The target is a PilZ domain-containing protein from Echinimonadaceae.

Target sequence: MITQGERRNFIRMSVDTPIRVKRLDSGDTISGTCQNLSATGLAVILSEPLKMGEEVEVFIDSTGDNIRPLEATATVLRMDPIEQDQYDVGFEITGYK

Starting minibinder sequence: EPEFIKELKALPFSPEQREALKKFIKEYEKIKNLSLDEQTERGMRFFNKLYKEYRNSKAAKQAVLAIRFSFMKHLQEEAQ

Co-folded model of the target and the binder:
């Protein structure tokens, strides 16, 4: 069956939604587009690179003015340059807020 | 009724967004007594389906994401 404590959800939602990524060490915010979501991770296209293993907060604006952004904490699992100013970054979600 | 459901019902959703929420609540009633792992798998499969169903409505897709985050937070809390 699935290994305990490290459940990988096999279902990925294909999305195309703006996302903001805040670096925990500096407080800097990077804008990007979320490409897909699973229960434990997300794939994002960012304009700037991140370091492997870096901790961040992620924010997705969900429904409009009266609803808070969706927020989670995450860790960088992979970082792949695509082209100038485009980086494909995979995150593991470490907590939902 | 769980707190996260009450919170979702209180959101200022449009009629189409409330339709999405009603569909989720029906699914949740079917899965709520399953293990947390099963609820996660069934929930993610359901959200993927619902997101595709509403692919032509930005507002409904946003509601699906909000419901998903609220559900995942609920499961995280239940695991504690």
């Amino acid at each position: 069956m699935i290994t305990q404590g490290e459940r990988r959800n096999f279902i990925r939602m294909s999305v195309d939604t703006p996302i903001r990524v805040k670096r925990l060490d500096s407080g800097d915010t990077i804008s990007g587009t979320c490409q897909n979501l699973s229960a434990t991770g997300l794939a994002v296209i960012l304009s700037e690179p991140l370091k492997m293993g870096e901790e961040v907060e992620v924010f997705i604006d969900s429904t409009g003015d009266n609803i808070r952004p969706l927020e989670a904490t995450a860790t960088v699992l992979r970082m792949d340059p695509i082209e100038q100013d485009q980086y494909d970054v995979g995150f593991e979600i470490t907590g939902y807020k | 009724e769980p707190e996260f459901i009450k919170e979702l019902k209180a959101l200022p959703f449009s009629p189409e967004q409330r339709e999405a929420l009603k569909k989720f609540i029906k699914e949740y009633e079917k899965i709520k007594n399953l293990s947390l792992d099963e609820q996660t798998e069934r929930g993610m499969r359901f959200f993927n389906k619902l997101y595709k169903e509403y692919r032509n409505s930005k507002a409904a897709k946003q509601a699906v994401l909000a419901i998903r985050f609220s559900f995942m937070k609920h499961l995280q809390e239940e695991a504690q």

All structures and binding outcomes described here are computed predictions, not measurements.

## Trial 1: Position 76

Mutating Q to E at position 76, in the binder's helix 4, gives a large predicted loss. The glutamine rests against target G95 and hydrogen bonds to the backbone of target Y96, whereas the variant has no reliable bound pose. Glutamate is nearly the same shape, so its charge or its lack of a hydrogen bond donor may be responsible. The starting design remains the reference, the best design so far.

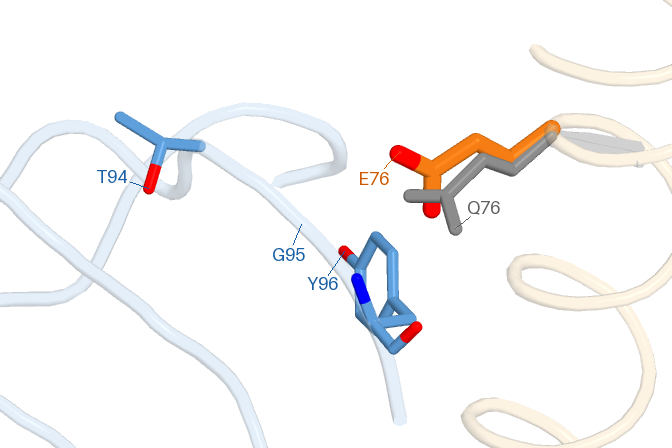
Q to E at position 76, overlaid on the reference pose, with the old side chain gray, the new one orange and target T94, G95 and Y96 blue. The close-ups each come from a single predicted structure, whose polar contacts are dashed; the text follows the consensus of the predictions, so the two can differ.

## Trial 2: Position 48

With N to H at position 48, in helix 3, predicted binding is much weaker. The asparagine lies against target M13, but the histidine variant cannot be placed with confidence. The ring may be too bulky here, and N48 stays.

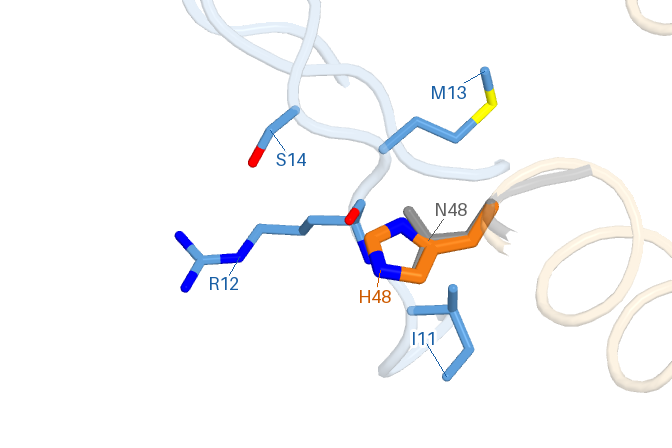
N to H at position 48, overlaid on the reference pose beside target I11, R12, M13 and S14.

## Trial 3: Position 72

The calculation strongly disfavors M to Y at position 72, and the reference is unchanged. This helix 4 methionine fits against target A39 and Y96; with tyrosine, no dependable complex emerges. A flexible, nonpolar chain probably suits that space better than a rigid ring bearing a hydroxyl.

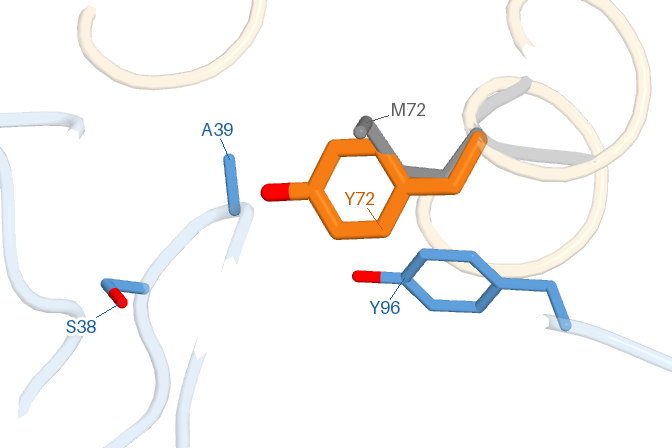
M to Y at position 72, overlaid on the reference pose beside target S38, A39 and Y96.

## Trial 4: Position 65

L to V at position 65 underperforms in silico and is dropped. Leucine reaches from helix 4 to target M13, while valine touches target S62 instead. The shorter branch appears to trade a useful hydrophobic partner for a polar one.

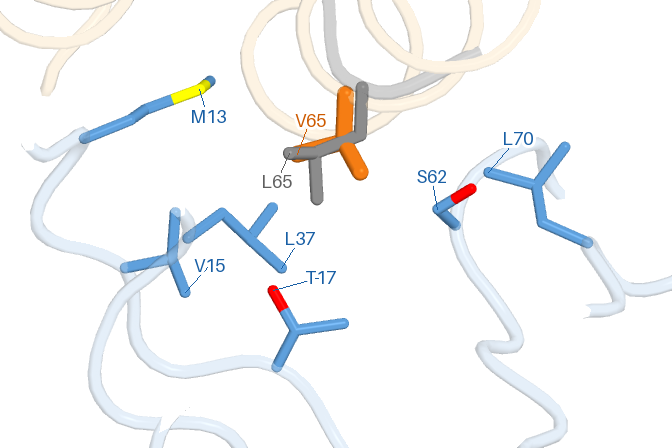
L to V at position 65, with target M13, V15, T17, L37, S62 and L70.

## Trial 5: Position 48

N to T at position 48 brings a predicted gain and enters the reference. Where asparagine leans on target M13, threonine only grazes target I11, R12 and M13. Elsewhere, binder T40 picks up target R8, and binder Q62 loses target S62. Threonine's own contacts do not explain the gain, though a compact side chain may let helix 3 settle more comfortably.

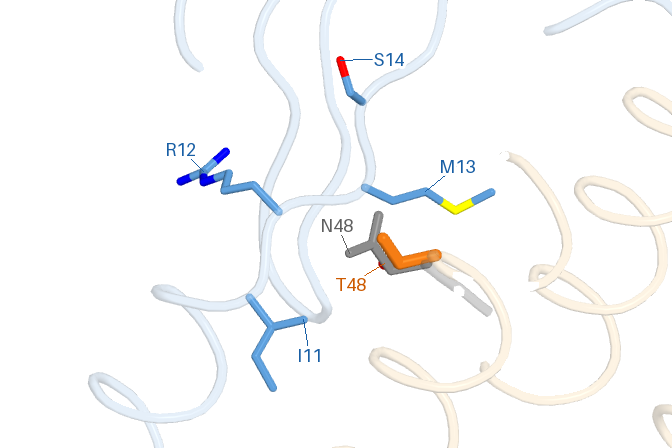
N to T at position 48, with target I11, R12, M13 and S14.

## Trial 6: Position 76

On the T48 reference, Q to E at position 76 is predicted to weaken binding greatly. Glutamine still meets target G95 and bonds to the backbone of target Y96, and glutamate again leaves the pose uncertain. T48 does not make the mutation tolerable, so Q76 stays.

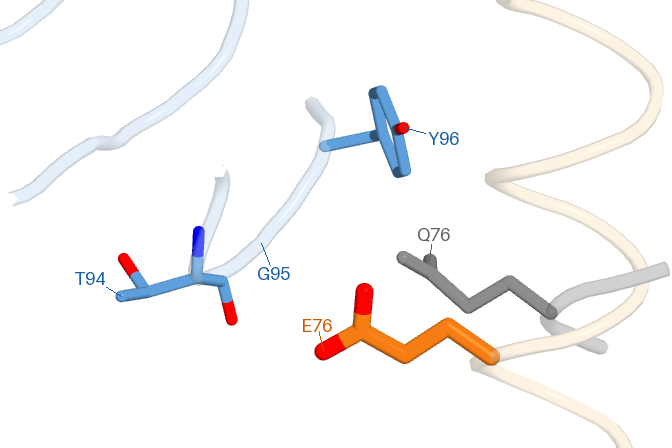
Q to E at position 76, with target T94, G95 and Y96.

## Trial 7: Position 37

A large predicted loss follows D to Q at position 37, in helix 3. In the reference, the aspartate forms a salt bridge with target R8. Neutral glutamine cannot supply that charge pairing, which may be why this variant finds no convincing pose. D37 is retained.

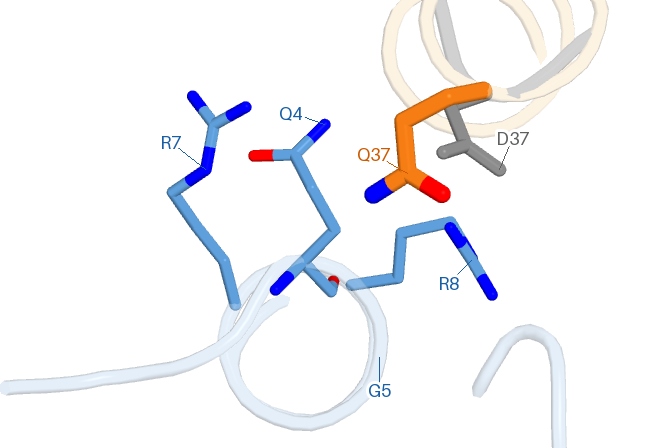
D to Q at position 37, overlaid on the reference pose beside target Q4, G5, R7 and R8.

## Trial 8: Position 48

T to I at position 48 underperforms by a wide margin in silico and is discarded. Isoleucine presses on target R12 and M13, which threonine only brushes, but binder M44 loses target I11 and binder Q76 loses target G95. As with histidine, the likely problem is bulk: closer local packing seems to displace contacts elsewhere.

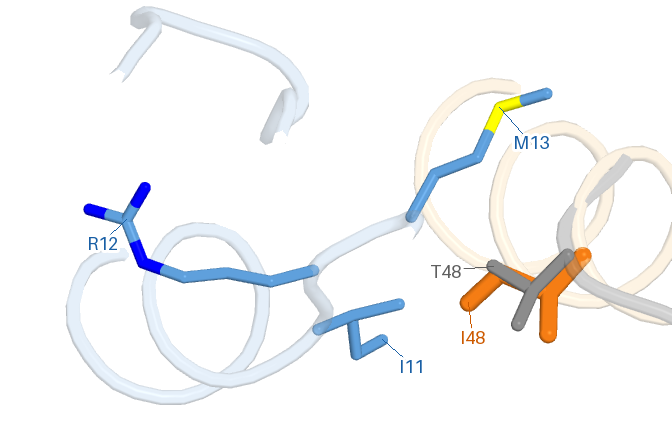
T to I at position 48, with target I11, R12 and M13.

## Trial 9: Position 44

Predicted binding is far weaker with M to Q at position 44, so M44 stays. From helix 3, the methionine spans target loop residues I11, S38 and A39, while the variant has no trustworthy placement. Glutamine has similar reach, but burying its amide against this mostly nonpolar patch is probably costly.

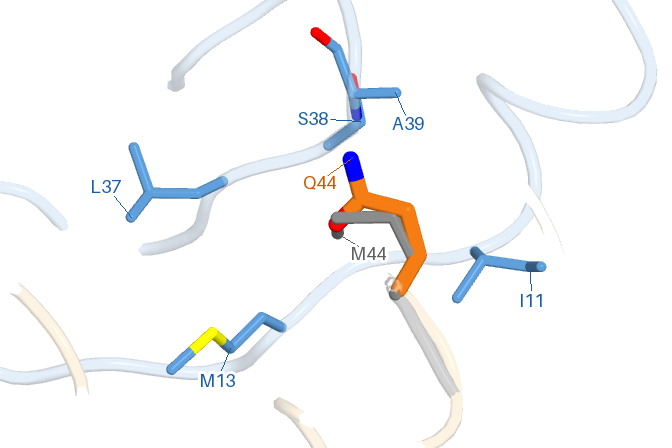
M to Q at position 44, overlaid on the reference pose beside target I11, M13, L37, S38 and A39.

## Trial 10: Position 68

R to F at position 68, in helix 4, gives a large predicted gain and is carried forward. Arginine lies along target L37 and hydrogen bonds to the backbone of target S38. Phenylalanine sits against target M13, and binder T40 lets go of target R8. An aromatic ring pairs well with methionine and is easier to bury than a charge, which plausibly outweighs the lost hydrogen bond.

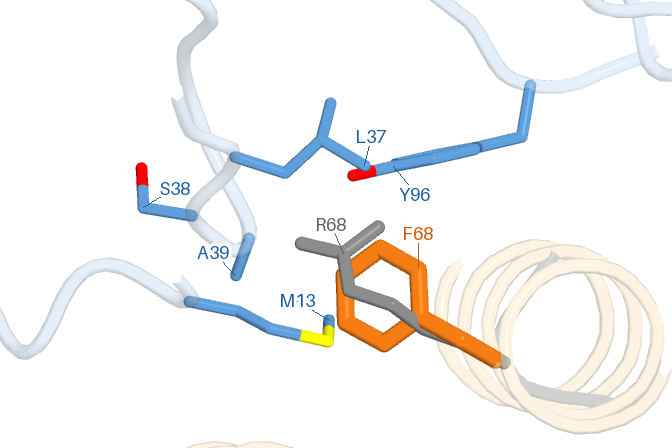
R to F at position 68, with target M13, L37, S38, A39 and Y96.

## Trial 11: Position 76

With F68 in the reference, Q to E at position 76 leaves predicted binding about the same and is not adopted. Glutamate keeps glutamine's contact with target G95 and its hydrogen bond to the backbone of target Y96. Only binder position 68 differs from trial 6, suggesting that F68 steadies the complex enough to tolerate the mutation.

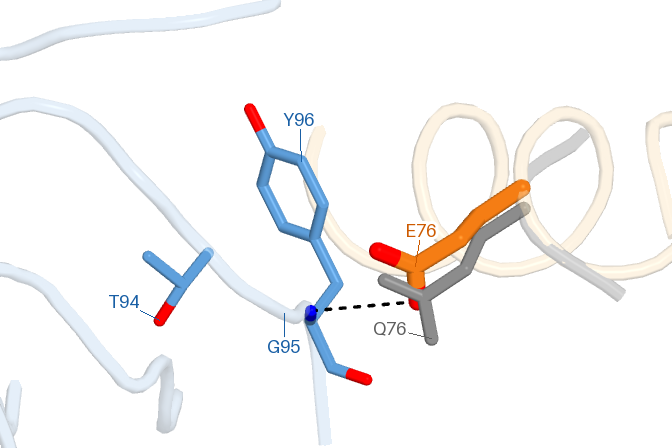
Q to E at position 76, with target T94, G95 and Y96.

## Trial 12: Position 27

E to Y at position 27 is essentially neutral in the calculation, and the reference stands. Neither side chain makes lasting contact with the target from this site in helix 2. Binder T48 gains packing against target M13, without evident benefit.

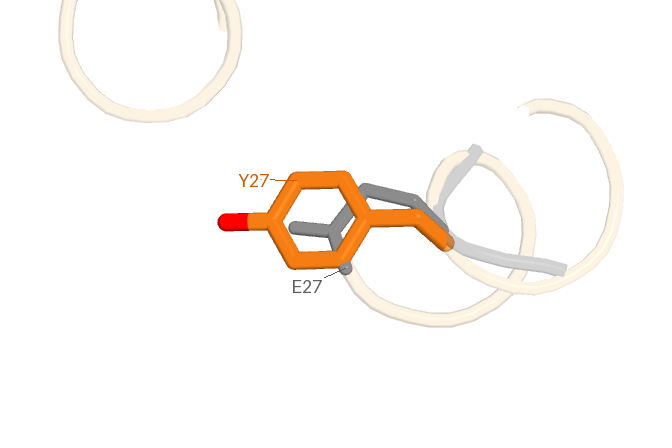
E to Y at position 27, with no target residue near enough to be drawn.

## Trial 13: Position 62

Q to F at position 62, in helix 4, outperforms the reference in silico and is kept. Glutamine contacts target T63, whereas phenylalanine nestles among target I60, D61, S62, I67 and L70. Binder Y51 also gains a hydrogen bond to the backbone of target D16. The ring probably helps by covering the hydrophobic surface formed by the isoleucines and leucine.

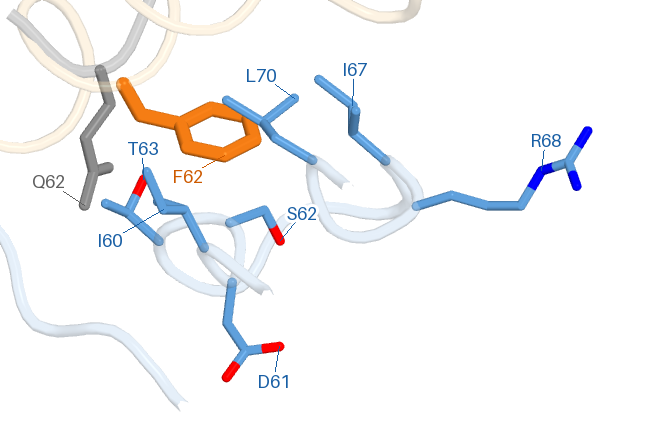
Q to F at position 62, with target I60, D61, S62, T63, I67, R68 and L70.

## Trial 14: Position 48

Predicted binding hardly moves with T to S at position 48, so T48 remains. Serine rests on target M13, where threonine only skims target R12 and M13, and binder L65 gains target I60. The tie fits a preference for a small polar residue, with threonine's methyl group apparently dispensable.

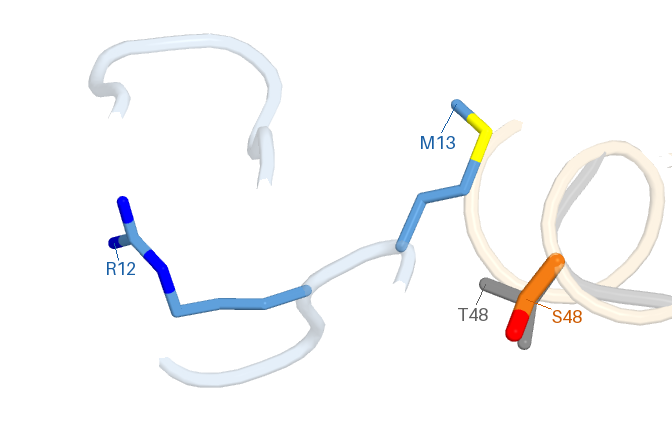
T to S at position 48, with target R12 and M13.

## Trial 15: Position 66

A to S at position 66 performs on a par with the reference in silico and is set aside. The helix 4 alanine sits against target L70, which serine touches only lightly. This small contact seems to contribute little.

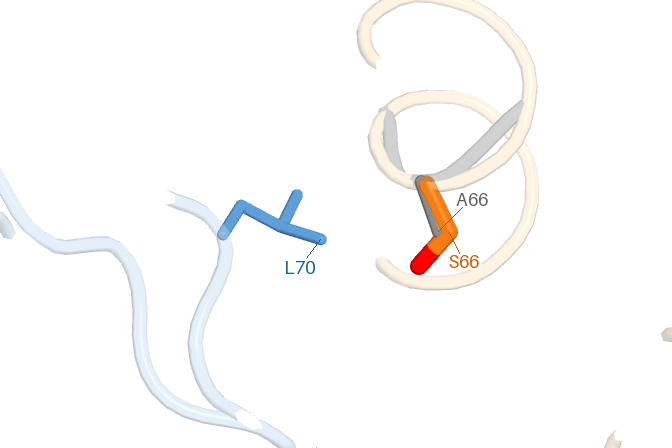
A to S at position 66, with target L70.

## Trial 16: Position 37

The calculation is largely indifferent to D to P at position 37, and D37 stays. Neither residue engages the target consistently. The salt bridge to target R8 seen in trial 7 is already absent from this reference, which may explain why the charge is now expendable. Proline is also often tolerated near the start of a helix.

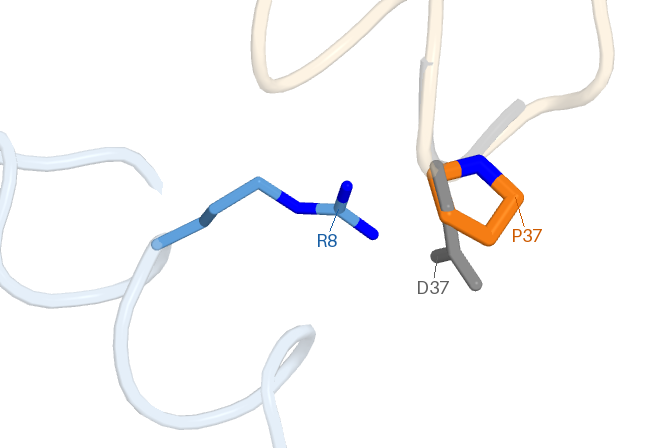
D to P at position 37, with target R8.

## Trial 17: Position 62

F to R at position 62 is predicted to weaken binding, and F62 is retained. Arginine hydrogen bonds to the backbones of target D61 and R68 and still touches target L70, but gives up the ring's packing on target I60, S62 and I67. Binder P12 also loses target I67, and binder Y51 loses its hydrogen bonds to target D16. The new polar bonds apparently cannot replace hydrophobic coverage.

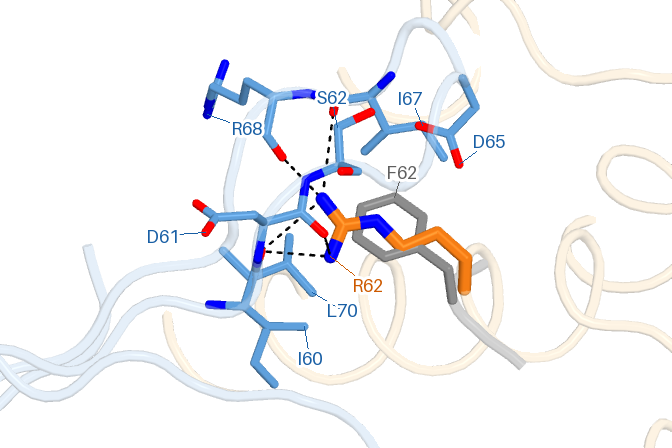
F to R at position 62, with target I60, D61, S62, D65, I67, R68 and L70.

## Trial 18: Position 58

K to L at position 58 yields no appreciable predicted change and is not kept. Both side chains merely graze target T63 from helix 4, so added hydrophobicity likely has little surface to act on.

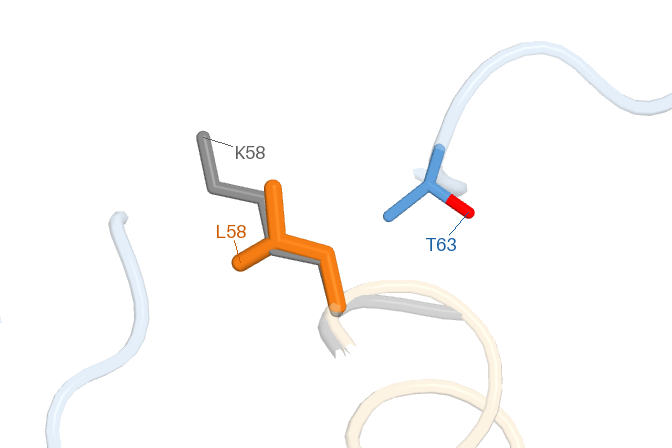
K to L at position 58, with target T63.

## What the predictions favor

The best design overall combines N to T at position 48, Q to F at position 62 and R to F at position 68. Its modelled interface is confident, and its predicted binding is much stronger than that of the starting design.

Final sequence: EPEFIKELKALPFSPEQREALKKFIKEYEKIKNLSLDEQTERGMRFFTKLYKEYRNSKAAKFAVLAIFFSFMKHLQEEAQ

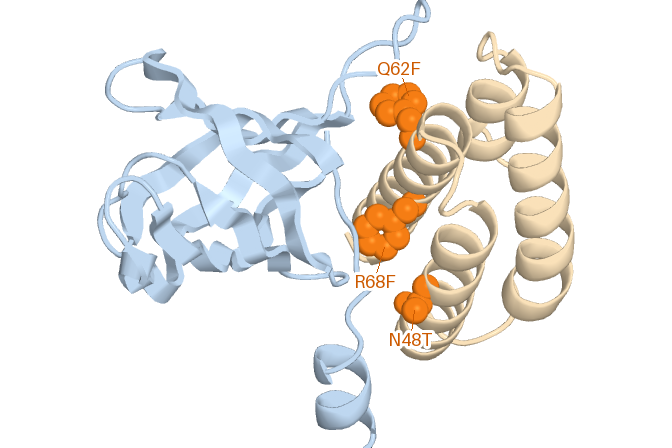
The final complex, with the target pale blue, the binder pale orange and the side chains that differ from the start as orange spheres.

The predictions favor a largely hydrophobic face on binder helices 3 and 4. Phenylalanine is preferred at position 68, where it ends up against target M13, L37 and Y96, and at position 62, where it covers target I60, I67 and L70. Methionine suits positions 44 and 72, both next to target A39, and leucine at 65 has the reach for target M13. Position 48 does best with a small polar residue, threonine or serine.

Polar contacts surround this face: binder Y51 and K61 engage target D16, and binder Q76 bonds to the backbone of target Y96. Binder F69 lies on target I60, L70, E71 and Y96, while binder P12 and F13 meet target I67. Of these binder residues, only Q76 is tested by mutation.

The calculation disfavors bulk at binder position 48, glutamine at 44, valine at 65, tyrosine at 72, and arginine in place of either new phenylalanine. Glutamate at 76 and removal of the charge at 37 call for caution, since they are costly in earlier references and merely neutral in later ones. The mutations tried at 27, 58 and 66 offer no predicted benefit.